The target was cell division protein ZapA from Thiothrix lacustris.

Target sequence: MNPTINTPEMQAIQEYRAQSSLMFDLKELYALVNVCRLALANQGQDETDTTSAVLMLTATRLFDLCEQQEVREKALELAAYPHLAEEVQS

Starting binder sequence: DDDDDDDDVEELLGGDKSYLDEVIEVLDELIEIFKVVKKDADNADAIQFVIDILKAARDRVRAIRNGDDGGQQPIFKLRRKYRRAFLRFLNQ

Folding the sequences together gives this model.
């Protein structure tokens, strides 16, 4: 068996590795954006300000994507390492 | 019969491209929002720091979508490099 990148299992491992830290990076990015949003609201507070409202909505979408990424990374992990599914009995 | 089924890897991960495009779109929107914020910010350099991190994150997600070397960690290392500047912005 050639250990090249041509096997589906090797591709799954590579894709999992490419994305394995992405959830953490996106969550850290969300925290950065959200703290900036709160600091800006604190400085010149105007909860009806259009920029502040759009920032809040867009940051909420980023949070939803972070939650989706967590689910996706779990699926990638199980595809890359099927033995984990046997241990969890899921 | 069939010789090469390497192309099936793309189908296995095909849904990721739509999701990754949505991530890029949200990051693009955040970049534009912070450009507006920067115009009126007392600490425009701190806002530009956020913009730069957002751009780095978008570039990483684009690399993953395109099948490039998404294993690079520019977002994480960039964030650590600017951590002190960001903490200073928070303490204003």
């Amino acid at each position: 068996m050639n250990p090249t990148i041509n096997t589906p299992e090797m591709q799954a491992i590579q894709e999992y590795r490419a994305q394995s830290s992405l959830m953490f990076d996106l969550k850290e990015l969300y925290a950065l954006v959200n703290v900036c949003r709160l600091a800006l609201a604190n400085q010149g507070q105007d909860e009806t300000d259009t920029t502040s409202a759009v920032l809040m909505l867009t940051a909420t979408r980023l949070f939803d994507l972070c939650e989706q990424q967590e689910v996706r990374e779990k699926a990638l992990e199980l595809a890359a390492y099927p033995h984990l599914a046997e241990e969890v009995q899921s | 019969d069939d010789d090469d089924d390497d192309d099936d890897v793309e189908e296995l991960l095909g849904g990721d491209k739509s999701y990754l495009d949505e991530v890029i779109e949200v990051l693009d929107e955040l970049i534009e929002i912070f450009k507006v914020v920067k115009k009126d910010a007392d600490n425009a350099d701190a806002i530009q720091f956020v913009i730069d991190i957002l751009k780095a994150a978008r570039d990483r997600v684009r690399a993953i979508r395109n099948g490039d070397d998404g294993g690079q960690q520019p977002i994480f290392k960039l964030r650590r490099k600017y951590r002190r500047a960001f903490l200073r912005f928070l303490n204003q």

All structures and binding effects here are model predictions, so experiments might show something different.

## Variant 1: two loop aspartates

D4F and D42K replaced binder loop residues that made no steady contact with ZapA. The modelled interaction stayed about the same, and the starting design remained the template for further substitutions. Neither new side chain engaged the target.

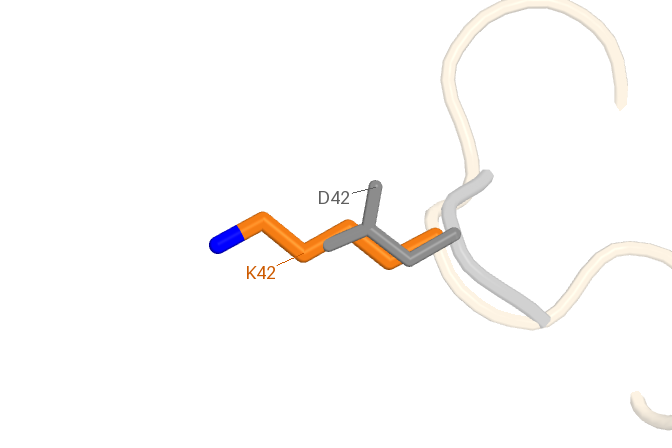
D42K, with the old side chain gray and the new one orange; target residues, blue in these close-ups, are too distant to appear. Throughout, dashed lines are the polar contacts of just the one model drawn; the text follows the consensus of the predictions, so the two can differ.

## Variant 2: helices 1 and 2

D16S, Y19Q, I53S and R60Y came together. Binder Asp16 had formed a salt bridge with target Arg72, and Tyr19 had lain against target Leu65, Gln68, Gln69 and Arg72. Ile53 had touched target Leu32, while Arg60 had paired with target Asp25.

The modelled interaction weakened. Both salt bridges disappeared, binder Gln19 lacked the ring's contacts with target Leu65 and Gln69, and Ser53 only grazed target Leu32. Any of these losses could have contributed.

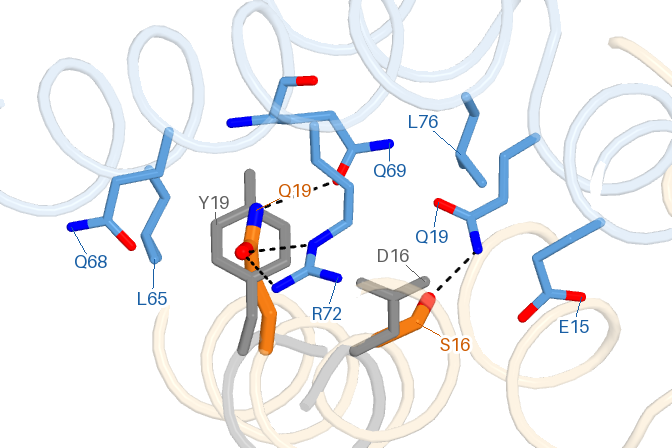
Y19Q and D16S near target Glu15, Gln19, Leu65, Gln69 and Arg72.

## Variant 3: a pair of leucines

L30N and L54M changed binder Leu30, which had rested on target Val33 and Thr58, and Leu54, which had met target Leu29. The modelled interaction became much weaker, with no reliable binding arrangement. Burying polar asparagine against a greasy surface may have been costly, though methionine could share the blame.

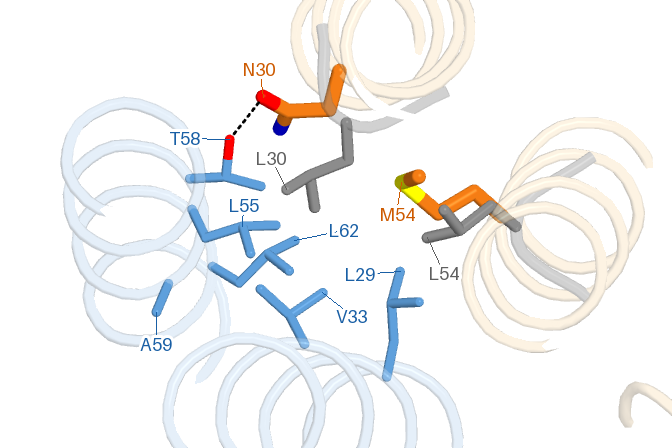
L30N and L54M beside target Leu29, Val33, Thr58 and Leu62.

## Variant 4: around the rim

This variant combined E22D, E29Q, F76I and L90M. Binder Glu22 had paired with target Arg61 and touched Leu65, and Leu90 had contacted target Val35. Glu29 and Phe76 had only brushed ZapA.

The result was a weaker modelled interaction. Binder Asp22 kept the salt bridge but no longer packed against target Leu65, and Tyr19 lost its hydrogen bond to the target's Gln69 backbone. These losses perhaps outweighed Met90's added contact with target Ala39.

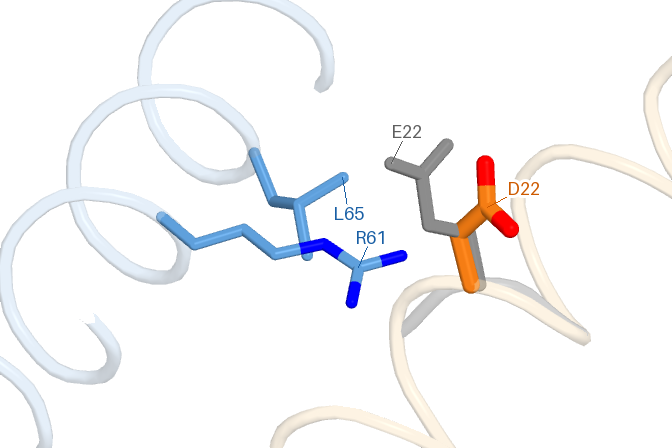
E22D with target Arg61 and Leu65.

## Variant 5: two charged positions

E22D and R60Y were paired, altering the binder's partners for target Arg61 and Asp25, respectively. The modelled interaction got weaker. Both salt bridges vanished, and binder Tyr60 merely skimmed the target. The longer, charged originals probably reached their partners more easily.

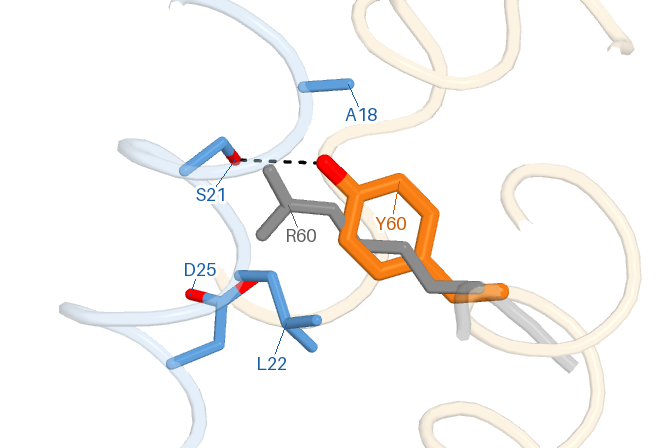
R60Y near target Ala18, Ser21, Leu22 and Asp25.

## Variant 6: an arginine and a glycine

R60M replaced the binder arginine that bonded to target Ser21 and Asp25, while G71Q changed a loop glycine with no steady contact. The modelled interaction weakened sharply, and no convincing complex emerged. Methionine cannot form a salt bridge, but losing glycine's flexibility might also have strained the loop.

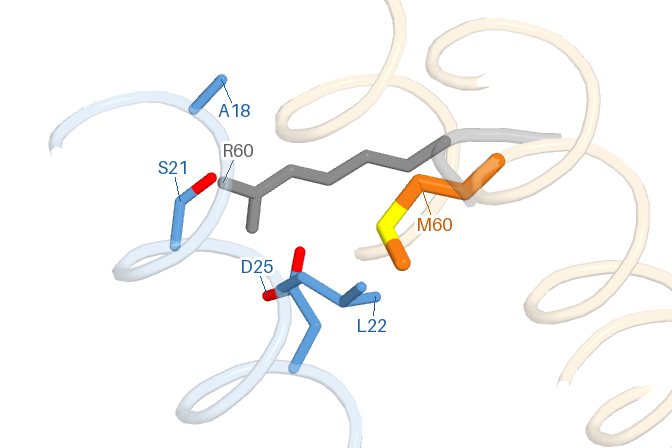
R60M near target Ser21 and Asp25.

## Variant 7: positions 16, 19, 53 and 73

The substitutions were D16S, Y19H, I53N and Q73F. Binder Asp16 had paired with target Arg72 but also sat near the like-charged Glu15. Tyr19 had covered the patch around target Leu65 and Gln69, Ile53 had touched target Leu32, and Gln73 had lacked a steady partner.

The modelled interaction grew stronger, and this variant became the template. Binder Ser16 kept a hydrogen bond to target Gln19 without the charge repulsion. His19 preserved the ring packing and a hydrogen bond to target Gln69, Asn53 still touched target Leu32, and Phe73 grazed target Asp25. Binder Val9 and Leu12 gained contacts with target Ala79 and Leu76, so helix 1 may have seated better. D16S had also appeared in a weaker variant, and no substitution could be credited alone.

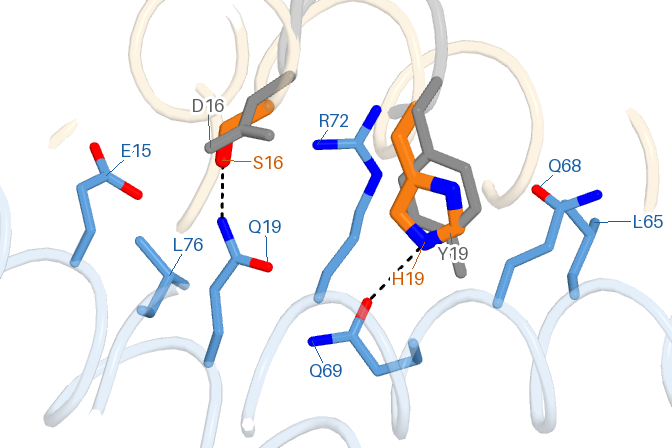
Y19H and D16S near target Glu15, Gln19, Leu65, Gln69 and Arg72.

## Variant 8: a loop and helix 3

Q72D and L90V altered binder residues that lightly touched ZapA, Gln72 near target Asp25 and Leu90 near target Val35. Little changed in the modelled interaction, so the template stayed. Binder Val90 settled against target Val35 and Ala39, while Asp72 had no steady partner. Both positions seemed peripheral.

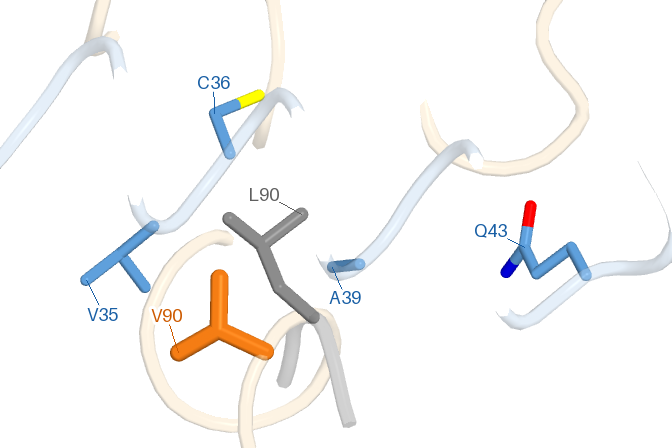
L90V beside target Val35, Cys36, Ala39 and Gln43.

## Variant 9: three rings and a methionine

S16Y, I33Y, N53M and I64H came next. Binder Ser16 and Ile64 had contacted target Gln19, Asn53 had met target Leu32, and Ile33 had nestled against target Val54, Leu55 and Thr58.

A far weaker modelled interaction followed, without a dependable placement for the binder. The new rings may have crowded the interface, but no single culprit could be identified.

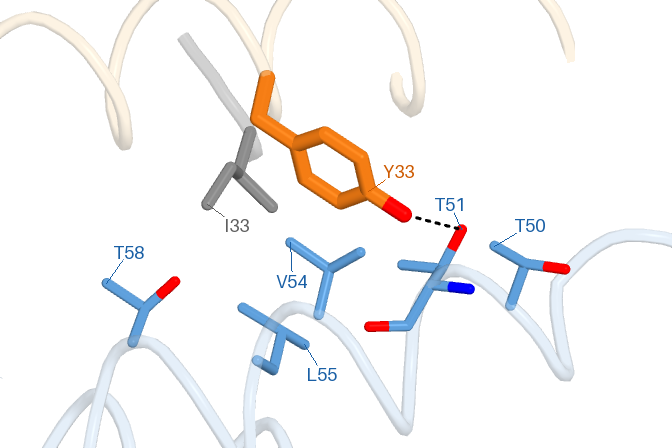
I33Y among target Thr51, Val54, Leu55 and Thr58.

## Variant 10: along helix 3

R83A changed a binder residue without steady contacts, and L90I changed one that skimmed target Val35, Cys36 and Ala39. The modelled interaction held level, leaving the template in place. Binder Ile90 leaned on target Val35 and Ala83 stayed clear, suggesting that neither position carried much load.

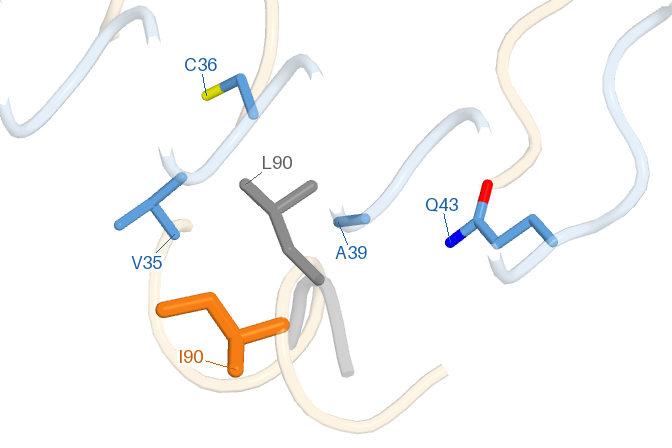
L90I beside target Val35, Cys36 and Ala39.

## Variant 11: the middle of helix 1

L30Y and F34Y added hydroxyl-bearing side chains. Binder Leu30 had packed against target Val33, Thr58 and Leu62, and Phe34 against target Val33, Cys36 and Leu55.

The modelled interaction was much weaker. The binder shifted, with Tyr30 moving onto target Leu57 and Arg61 and Tyr34 hydrogen bonding to target Thr58 and the Val54 backbone. Both left target Val33, which suggested that the original nonpolar site could not accommodate the pair.

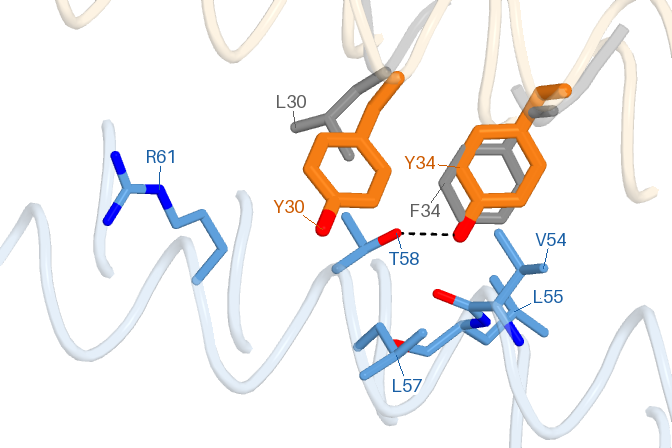
L30Y and F34Y near target Val54, Leu57, Thr58 and Arg61, with the old binder laid onto the new pose.

## Variant 12: a histidine and helix 2

H19E, N53F, L54Y and V61I were combined. Binder His19 had bonded to target Gln69 and packed around it, while Asn53, Leu54 and Val61 had touched target Leu32, Leu29 and Leu22, respectively.

The modelled interaction became far weaker, and the binder's position was uncertain. Losing the histidine ring or overfilling the leucine-lined surface could each explain this.

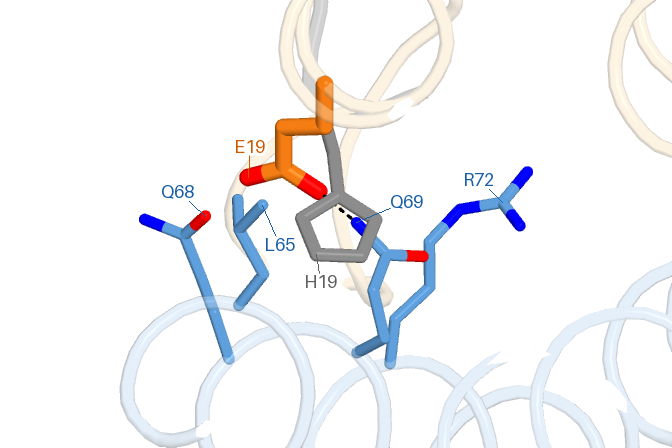
H19E near target Leu65, Gln68, Gln69 and Arg72.

## Variant 13: two polar groups

F73Y and L90Q changed binder residues that brushed target Asp25 and the Val35 region, respectively. The modelled interaction was essentially unchanged, and the template was retained. Binder Tyr73 made no steady contact and Gln90 only grazed target Ala31. New salt bridges to target Arg61 may have offset lost packing on target Leu32 and Cys36.

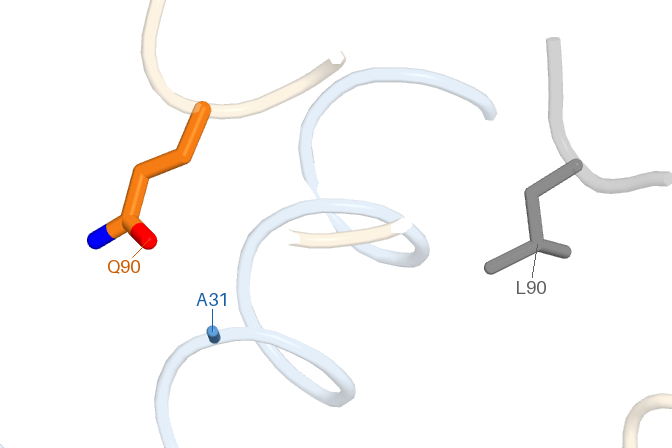
L90Q near target Ala31, with the old binder laid onto the new pose.

## Variant 14: helix 1 and a loop

This variant carried E29Q, L30W, Q72D and F73M. Binder Glu29 had hydrogen bonded to target Thr58, Leu30 had sat among target Val33, Thr58 and Leu62, and both loop residues had grazed target Asp25.

The modelled interaction weakened greatly. Binder Trp30 reached further, to target Leu55 and Ala59, but Val26 lost target Leu62 and Leu65, and Gln29 lacked the old hydrogen bond. The large ring may have propped the helices apart.

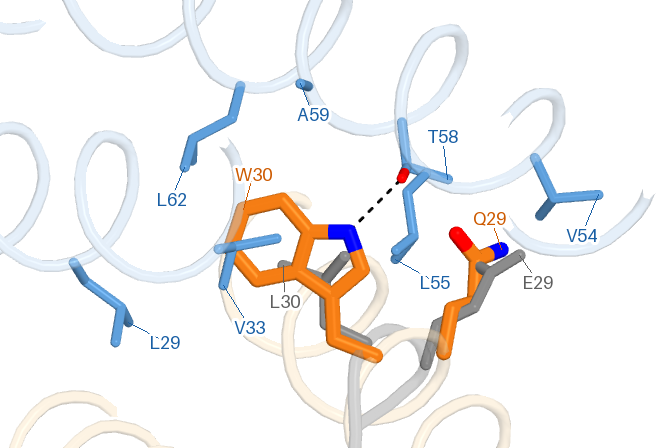
L30W and E29Q among target Val33, Leu55, Thr58, Ala59 and Leu62.

## Variant 15: two isoleucines

L13I changed a binder residue lying against target Gln11 and Glu15, and A41I changed a loop residue with no steady contact. The modelled interaction strengthened, making this the new template.

Binder Ile13 kept the same partners, while Ile41 reached target Gln45. Backbone hydrogen bonds also formed from binder Gly15 to target Arg72 and from binder Phe89 to target Gln43, although Glu22 lost its salt bridge. Extending the interface plausibly helped, but neither substitution was tested alone.

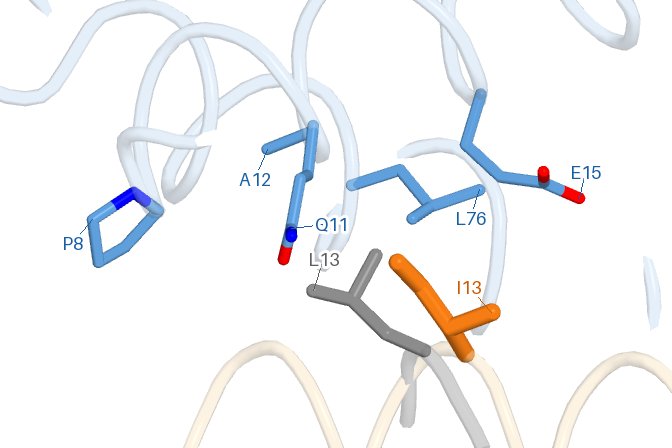
L13I near target Pro8, Gln11, Glu15 and Leu76.

## Variant 16: the amino-terminal half

D7L, L12T, E22D and F34M came together. Binder Asp7 had lacked steady contacts, Leu12 had touched target Ala75 and Leu76, Glu22 had met target Leu65, and Phe34 had covered target Val33, Cys36 and Leu55.

The modelled interaction came out weaker. Binder Thr12 and Asp22 kept their partners and Leu7 found none, but Met34 missed target Val33, and Phe89 lost its hydrogen bond to target Gln43. Flexible methionine perhaps filled the site less well than a flat ring.

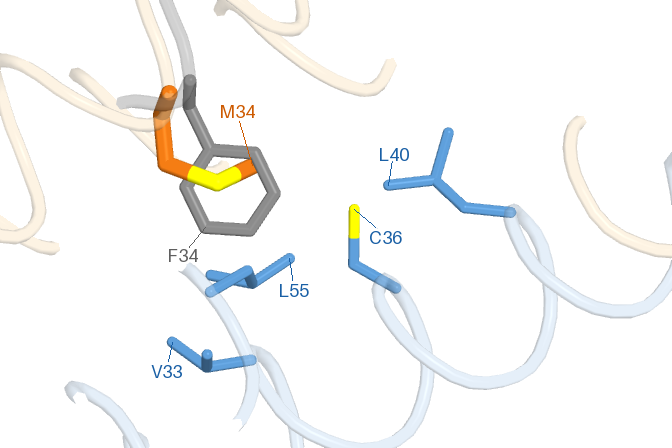
F34M beside target Val33, Cys36, Leu40 and Leu55.

## Variant 17: two aliphatic positions

L12I altered the binder's contact with target Ala75 and Leu76, while V50A shortened a side chain resting on target Leu32 and Cys36. This pair gave a weaker modelled interaction. Binder Ile12 kept its partners, but Ala50 no longer reached target Cys36, and the backbone hydrogen bonds of Gly15 and Phe89 disappeared. A small packing gap may have loosened the fit.

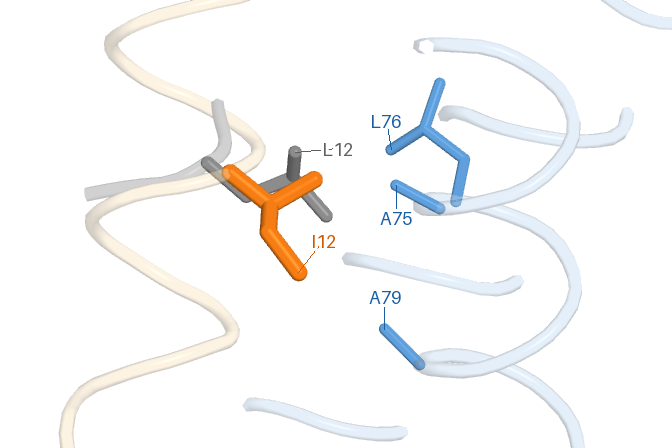
L12I near target Ala75, Leu76 and Ala79.

## Variant 18: across three helices

G15D, F34I, R60V and L90M were combined. Binder Gly15 had bonded through its backbone to target Arg72, and Arg60 had bonded to the target's Ala18 backbone. Phe34 had packed on target Val33, Cys36 and Leu55, and Leu90 on target Val35.

The modelled interaction got weaker. The binder shifted, Ile34 moved to target Thr58, and Val60 and Met90 had no steady contacts. A new salt bridge between binder Asp15 and target Arg72 apparently could not compensate.

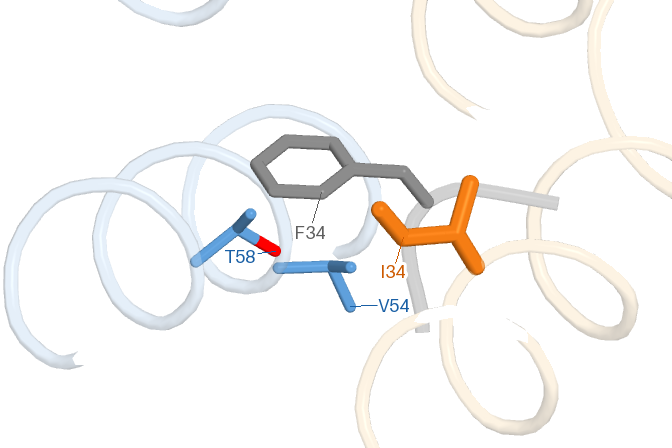
F34I near target Val54 and Thr58, with the old binder laid onto the new pose.

## What ZapA wants from a binder

Variant 15 was the best design, carrying L13I, D16S, Y19H, A41I, I53N and Q73F. Its modelled interaction was far stronger than the starting design's.

Final sequence: DDDDDDDDVEELIGGSKSHLDEVIEVLDELIEIFKVVKKDIDNADAIQFVIDNLKAARDRVRAIRNGDDGGQFPIFKLRRKYRRAFLRFLNQ

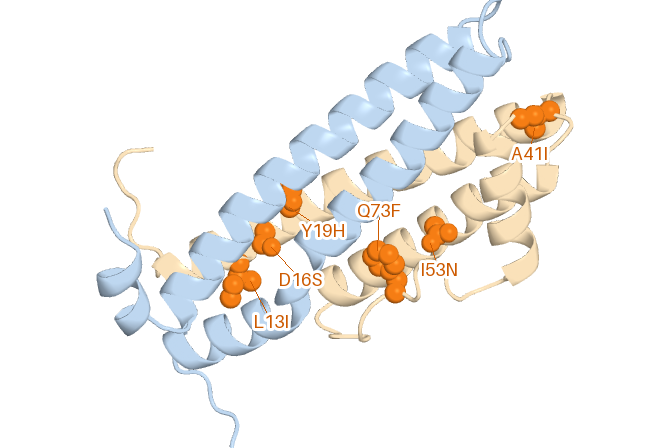
The final complex, with the target pale blue, the binder pale orange and the substituted side chains as orange spheres.

The predictions favored a closely fitted nonpolar core. Binder Val26, Leu30, Ile33 and Phe34 covered the target surface around Val33, Leu55, Thr58 and Leu62, while binder Val50, Leu54, Phe86 and Phe89 covered target Leu29, Leu32 and Cys36. Every variant that changed binder position 30, 33, 34, 50 or 54 was predicted to bind more weakly, though always with other substitutions present.

Around that core, the predictions favored a ring that can hydrogen bond at binder position 19, a small polar residue at 16, glutamate at 22, arginine at 60 and a nonpolar side chain at 41 reaching target Gln45. Position 90 tolerated several side chains. The changes to avoid appeared to be extra bulk or polar groups in the core and trimming its packing residues, even when a new contact formed elsewhere.